# Fitting a nanobody to the helical face of a stress-response A/B barrel protein

The nanobody covers a mostly helical surface on a stress-response A/B barrel domain-containing protein from Actinomycetota. Proline, alanine and valine form a nonpolar patch there, bordered by charged side chains. All structures here are computed, and whether a mutation raises or lowers binding is likewise a prediction that no measurement has checked.

Target sequence: MRRPVPGRAGPGRTLAGHSNEGKTMFRHVVLFTWAQEATEEQKAKIAEELRRLPGVISEIRAYTVGADAGVNPGNHQFAVVADFDDVDDYLVYRDHPAHQAVIAEHIKPVLASRAAAQFEV

Starting nanobody: EVQLVESGGGLVQPGGSLTLSCAASGSTSGIDIMAWYRQAPGKKRELVAGITGKGPLFYMDSVKGRFTISRDNAKNSVYLQMNSLRAEDTAVYYCAAYEKSPDGYDQYWGQGTLVTVSS

In silico complex, binder last:
């Protein structure tokens, strides 16, 4: 990768204000819908295990998970929002053994559908 | 407390094979994940392969089809079978173990074993 963090400001930036404090973050959003047979215990376990990940993956800057609030029909059932300093830090999370274990042992057995988007904030 | 001891490193010709071993001792009943990492001179440490009690979890792309991770749960040991070795595989190989904790995981590291693939 030639430039790992697009839009990162450095010393002597052209805009007024806080160029060094205006660091962009890389946001990863993933949405899940569970199989009909998934139990409430299995869903709760997924949330529990995901919430352990910031405690071992220091690259995670912010991490929020939760069940859909049920306001609109057609929503996915569960969301993960994770923030990183850049794409390279996201890749550490993506490939981390603890994250891979949650996917393989808890998520995949009950996953019906998945959607994702990633963007700078 | 968990202690990890690696063994099996050494000098090998390109195309050759080595088996690395890592034995965990101490309070090992809570170990969930074991993994091999490597670090070549001047490079960042990178995850090579990972395994849980239910089987292999992860292989880095450059080692897929050449390396096999395995685990003996009764001995709390993890192995890395390395076949078709290349000069690029030269590194210090580290064993890691992860134990669940209330805040995430406790991570343990071995001291490393050197693998040299001479051209």
């Amino acid at each position: 990768m030639r430039r790992p963090v697009p839009g990162r400001a450095g010393p002597g930036r052209t805009l007024a204000g806080h160029s060094n404090e205006g660091k962009t973050m890389f946001r990863h959003v993933v949405l899940f819908t569970w199989a009909q047979e998934a139990t409430e215990e299995q869903k709760a376990k997924i949330a529990e295990e995901l919430r352990r990940l910031p405690g071992v993956i220091s690259e995670i800057r912010a991490y929020t998970v939760g069940a859909d609030a049920g306001v609109n029909p057609g929503n996915h059932q569960f969301a993960v929002v994770a923030d990183f300093d850049d794409v390279d830090d996201y890749l550490v999370y993506r490939d981390h053994p603890a994250h891979q274990a949650v996917i393989a042992e808890h998520i995949k057995p009950v996953l019906a559908s998945r959607a994702a988007a990633q963007f700078e904030v | 407390e968990v202690q990890l001891v690696e063994s099996g490193g050494g000098l090998v010709q390109p195309g050759g094979s080595l088996t690395l071993s890592c034995a965990a001792s101490g309070s090992t009943s809570g170990i969930d994940i074991m993994a091999w990492y490597r670090q070549a001179p001047g490079k960042k440490r990178e995850l090579v392969a990972g395994i849980t009690g239910k089987g292999p979890l992860f292989y880095m792309d450059s080692v897929k089809g050449r390396f096999t991770i395995s685990r003996d749960n009764a001995k709390n040991s993890v192995y890395l079978q390395m076949n078709s070795l290349r000069a690029e595989d030269t590194a210090v190989y580290y064993c890691a173990a992860y134990e669940k904790s209330p805040d995430g995981y406790d991570q343990y590291w071995g001291q490393g074993t050197l693998v040299t693939v001479s051209s």

Residues are numbered sequentially along each chain, without an antibody numbering scheme. Each step mutates the baseline, meaning the best design so far, and is compared with it.

## The patch around target Pro97

Step 1 puts tyrosine in place of Leu57 in CDR2, and the variant is predicted to bind worse. The leucine rests against target Pro97, Gln100 and Ala101. A larger, stiffer ring may fit poorly there, though the variant cannot be placed reliably enough to tell.

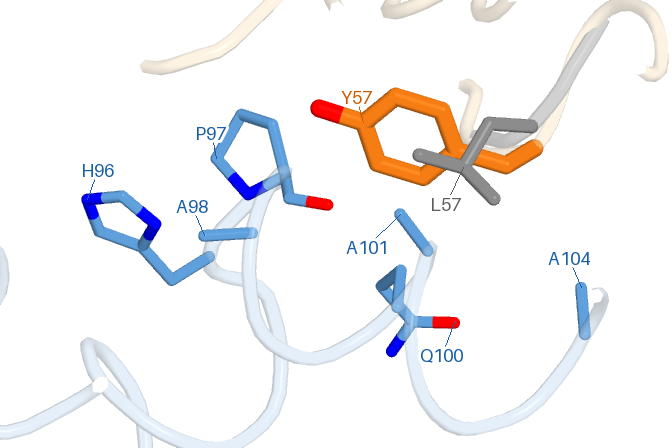
Tyrosine (orange) in place of Leu57 (gray), overlaid on the baseline pose, with target residues in blue, including Pro97, Gln100 and Ala101. Dashes in these pictures mark polar contacts in a single prediction; the discussion ignores those that don't recur across predictions.

Step 2, glutamate in place of Ile33 in CDR1, is disfavored by the calculation. Isoleucine covers target Pro97, Ala98 and Ala101, whereas the variant has no dependable binding geometry. These nonpolar side chains probably offer a carboxylate nothing in return for shedding its water.

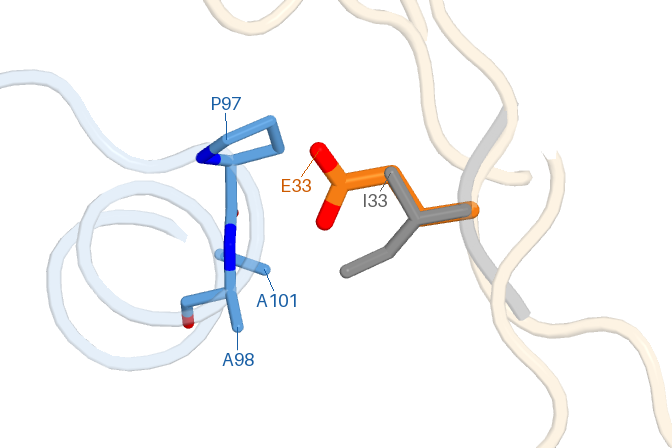
Glutamate in place of Ile33, overlaid on the baseline pose beside target Pro97, Ala98 and Ala101.

## CDR3 and the helix bearing target Arg52

Step 3 combines aspartate in place of Lys100 with arginine in place of Ser101, and is predicted to diminish binding. In the baseline, the lysine forms a salt bridge with target Glu49, and the serine has a backbone hydrogen bond to target Arg52. The new contacts are uncertain. Facing a glutamate with another acid is a plausible cost, but this step cannot separate the mutations.

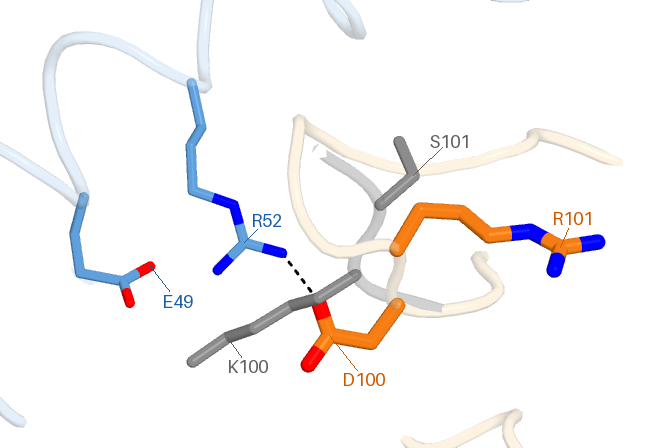
Aspartate in place of Lys100 and arginine in place of Ser101, with target Glu49 and Arg52.

With phenylalanine in place of Tyr105, the step 4 variant is less likely to bind, by the model. The tyrosine lies against target Val56 and Ala98. Removing only its hydroxyl leaves no convincing complex, which suggests that the group matters, although the contacts show no hydrogen bond to explain why.

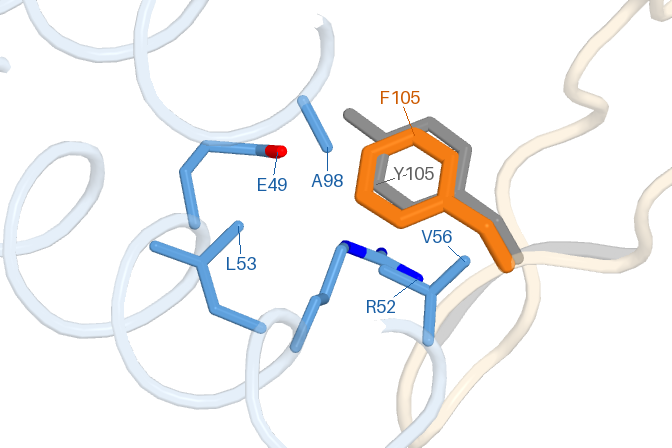
Phenylalanine in place of Tyr105, overlaid on the baseline pose near target Arg52, Val56 and Ala98.

Step 5, tryptophan in place of Gly104, is predicted to bind worse. Glycine only grazes target Arg52 and Gly55, and where the tryptophan would sit is unresolved. The loop may lack room for it or depend on glycine's backbone freedom.

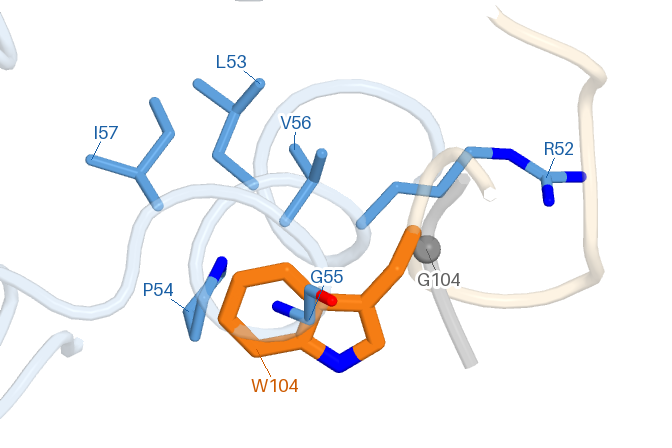
Tryptophan in place of Gly104, overlaid on the baseline pose near target Arg52, Gly55 and Val56.

Step 6 pairs arginine in place of Phe58, over in CDR2, with leucine in place of Gly104, and the calculation disfavors it. The phenylalanine leans on target Asp95, so arginine could in principle form a salt bridge, but no trustworthy arrangement emerges. Losing the ring, losing the glycine or both could be responsible.

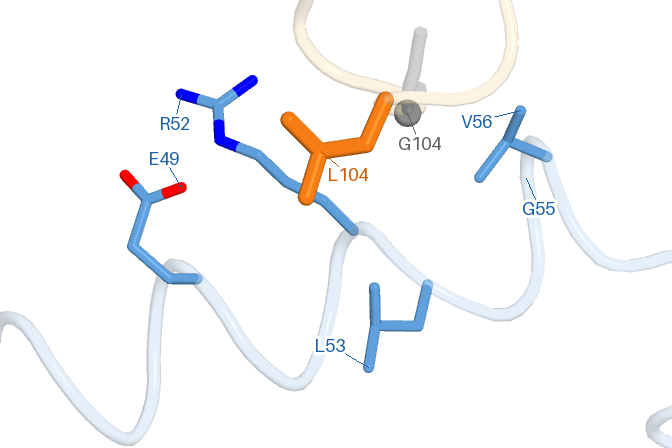
Leucine in place of Gly104, overlaid on the baseline pose near target Arg52, Gly55 and Val56.

Step 7 has glycine in place of Ser101 and tryptophan in place of Tyr105, which together are predicted to diminish binding. Neither the backbone bond to target Arg52 nor the packing against target Val56 and Ala98 can be established in the variant. Glycine may loosen the loop, and tryptophan may crowd the tyrosine's site.

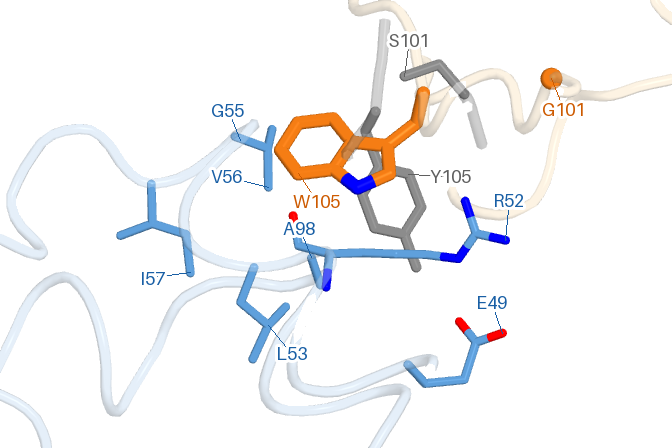
Glycine in place of Ser101 and tryptophan in place of Tyr105, overlaid on the baseline pose near target Arg52, Val56 and Ala98.

Step 8, glutamine in place of Gly104, is disfavored by the calculation. The light touch on target Arg52 and Gly55 gives way to an ill-defined complex. Since a flexible polar side chain fares like tryptophan, size or backbone shape seems a likelier cause than polarity. The starting design is still the baseline.

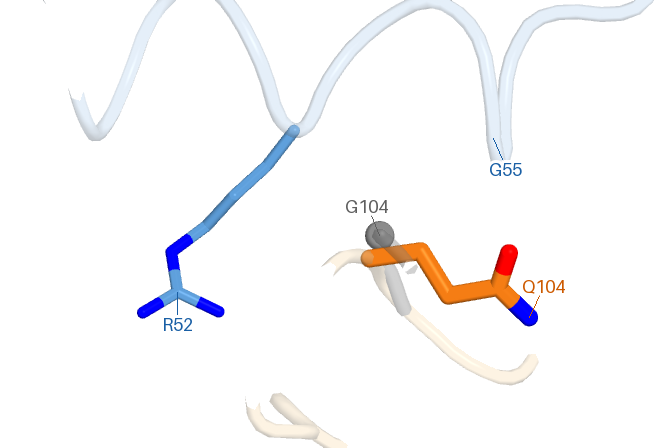
Glutamine in place of Gly104, with target Arg52 and Gly55.

Step 9, arginine in place of Ser101, is predicted to bind far better and becomes the baseline. The backbone hydrogen bond to target Arg52 persists, and binder Lys100 now packs against that same target residue, despite their like charges. The new side chain gains no contact of its own, so it may act by changing how the loop sits. This result also points to the aspartate as the liability in step 3.

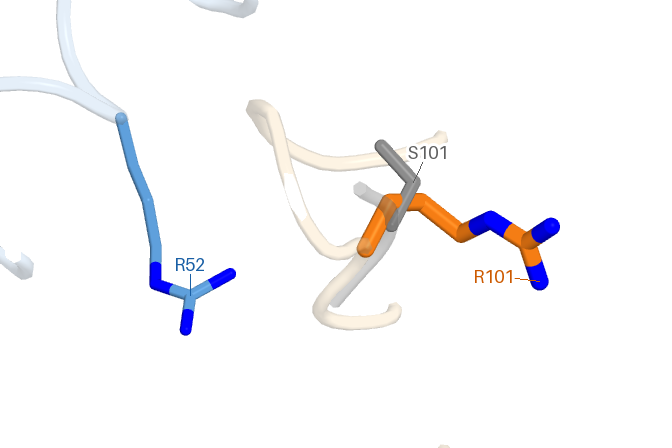
Arginine in place of Ser101 beside target Arg52, with the previous binder overlaid on the new pose.

Step 10 puts tryptophan in place of Gly104 on this baseline, and the variant is far less likely to bind, by the model. Glycine still just brushes target Arg52 and Gly55, and tryptophan again leaves the docking unsettled. Sparse contact evidently need not mean spare room.

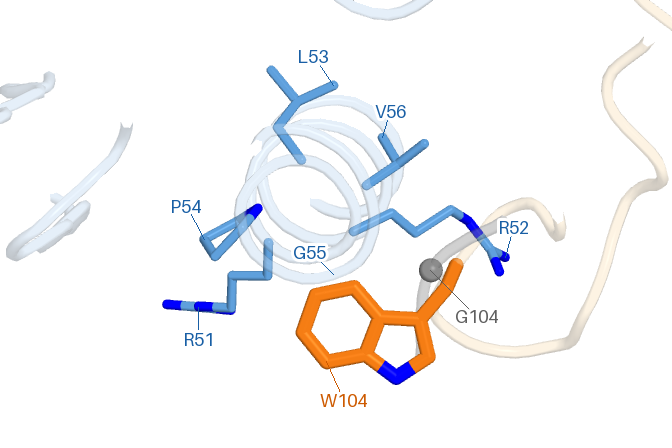
Tryptophan in place of Gly104, overlaid on the baseline pose near target Arg51, Arg52 and Gly55.

Step 11, lysine in place of Arg101 with glycine in place of Tyr105, is strongly disfavored by the calculation. The baseline arginine has its backbone bond to target Arg52, while the tyrosine spans target Arg52, Val56 and Ala98. The variant finds no clear seat. Removing the ring is the more drastic chemical change, but the lysine could contribute too.

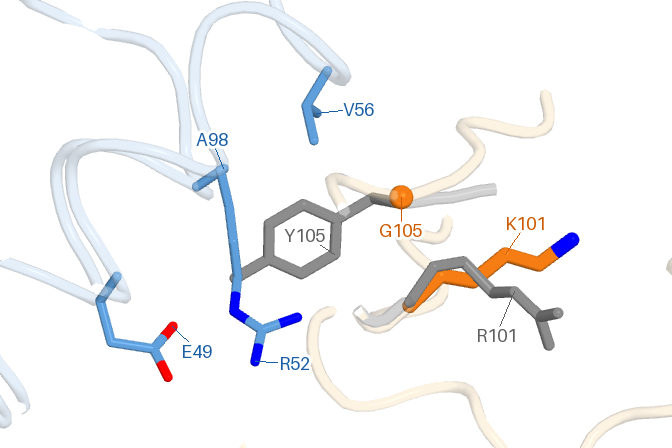
Lysine in place of Arg101 and glycine in place of Tyr105, with target Glu49, Arg52, Val56 and Ala98.

## CDR2 and target Glu105

Step 12 puts threonine in place of Pro56, which is predicted to boost binding greatly and is carried forward. Proline makes no lasting contact, whereas threonine packs against target Ala104 and Glu105 and hydrogen bonds to the glutamate. A small hydroxyl side chain suits a carboxylate partner, and removing proline may also free the backbone.

The neighbors rearrange as well. Binder Phe58 leaves target Asp95 for Pro97 and Ala101, binder Ala35 reaches target Pro97, and binder Leu57 lets go of target Gln100 and Ala101. Some of the gain may come from seating the phenylalanine on a nonpolar surface.

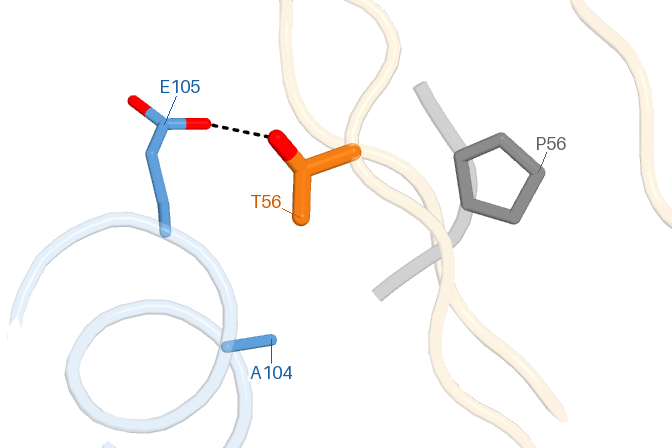
Threonine in place of Pro56 beside target Ala104 and Glu105, with the previous binder overlaid on the new pose.

## The nonpolar center and its rim

Step 13, tryptophan in place of Tyr105, is predicted to bind far worse. Tryptophan keeps the tyrosine's partners, target Arg52, Val56 and Ala98. Elsewhere, however, binder Ile33 loses target Ala101, and binder Ala35 and Tyr37 lose target Pro97. The larger ring seems to prop the nanobody away from the central patch.

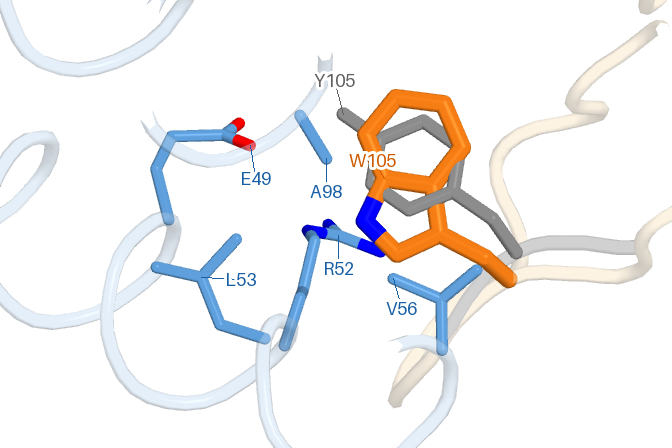
Tryptophan in place of Tyr105, with target Arg52, Val56 and Ala98.

Step 14 combines lysine in place of Leu57 with glutamate in place of Gln107 in CDR3; the pair is favored by the calculation and joins the baseline. Like the leucine before it, the lysine only skims target Ala104, and binder position 107 has no stable contact before or after. Binder Phe58 does gain packing against target Ala104. That hints at a small shift in CDR2, but neither mutation can be credited alone.

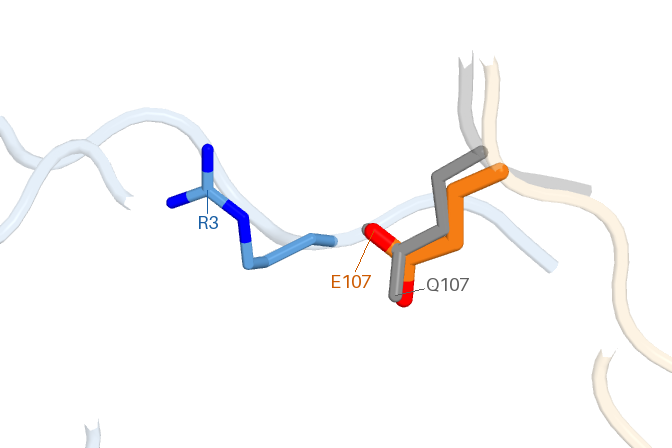
Glutamate in place of Gln107, with target Arg3.

In step 15, tryptophan in place of Arg101 is predicted to diminish binding. The backbone hydrogen bond to target Arg52 survives, so the contacts do not explain the preference for arginine, which stays.

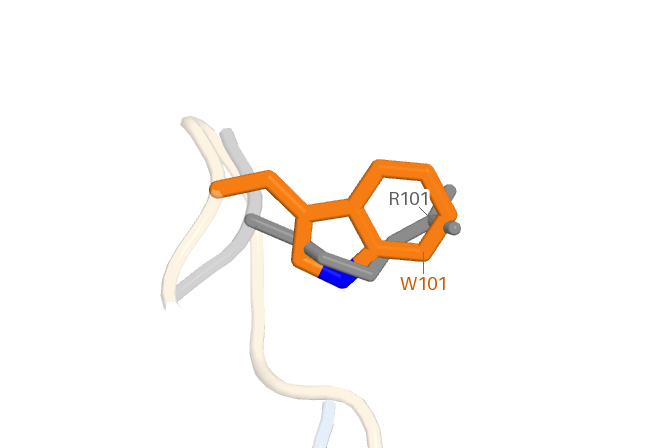
Tryptophan in place of Arg101, with no target residue near enough to be drawn.

Step 16, leucine in place of Ala35 in CDR1 with alanine in place of Thr56, is less likely to bind, by the model. The leucine still touches target Pro97, and the new alanine still meets target Ala104 and Glu105, but without the hydrogen bond. Binder Ile33 also loses target Pro97 and Ala98, and binder Tyr37 loses target Pro97. The missing hydroxyl and crowding by leucine are both plausible causes.

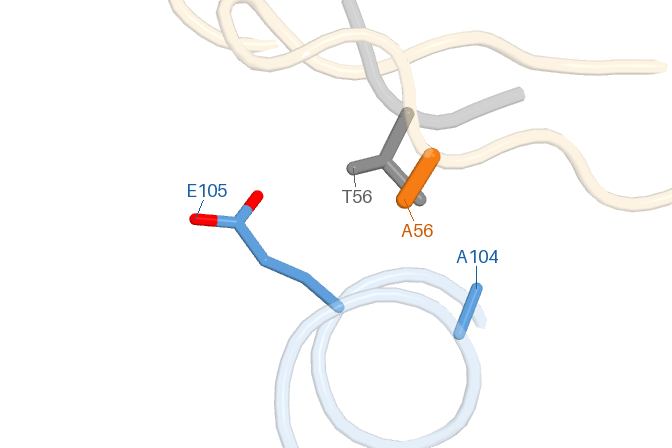
Alanine in place of Thr56, with target Ala104 and Glu105.

## The whole interface

The best design overall comes from step 14 and is predicted to bind far better than the start. It carries threonine in place of Pro56, lysine in place of Leu57, arginine in place of Ser101 and glutamate in place of Gln107.

Final nanobody: EVQLVESGGGLVQPGGSLTLSCAASGSTSGIDIMAWYRQAPGKKRELVAGITGKGTKFYMDSVKGRFTISRDNAKNSVYLQMNSLRAEDTAVYYCAAYEKRPDGYDEYWGQGTLVTVSS

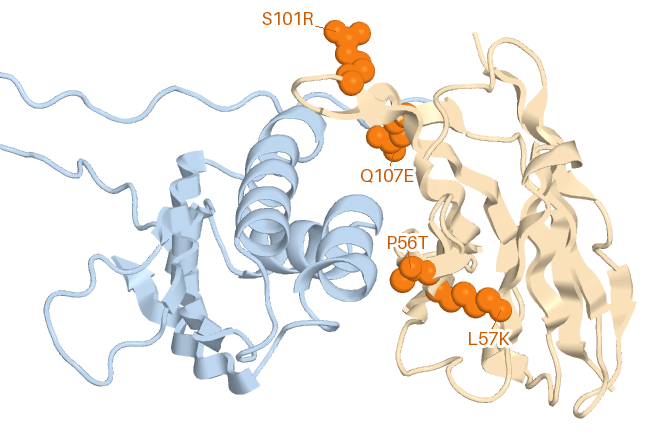
The final complex, with the target pale blue, the binder pale orange and the side chains that differ from the start as orange spheres.

The predictions favor a snug, largely nonpolar cover over target Pro97 and its neighboring alanines, supplied by binder Ile33, Ala35, Tyr37, Leu47, Phe58 and Tyr98. At one edge, they favor small hydrogen bond donors, binder Thr52 and Thr56, facing target Glu105. In CDR3, they favor lysine at 100 to pair with target Glu49, arginine at 101 with its backbone bond to target Arg52, glycine at 104, and tyrosine at 105 across target Arg52, Val56 and Ala98.

By the same predictions, a binder should avoid an acid at 33 and probably at 100, a sizable side chain at 104, and even close aromatic substitutes at 105. Extra bulk deserves particular caution on this surface, because a larger residue can keep its own contacts while others are lost around target Pro97.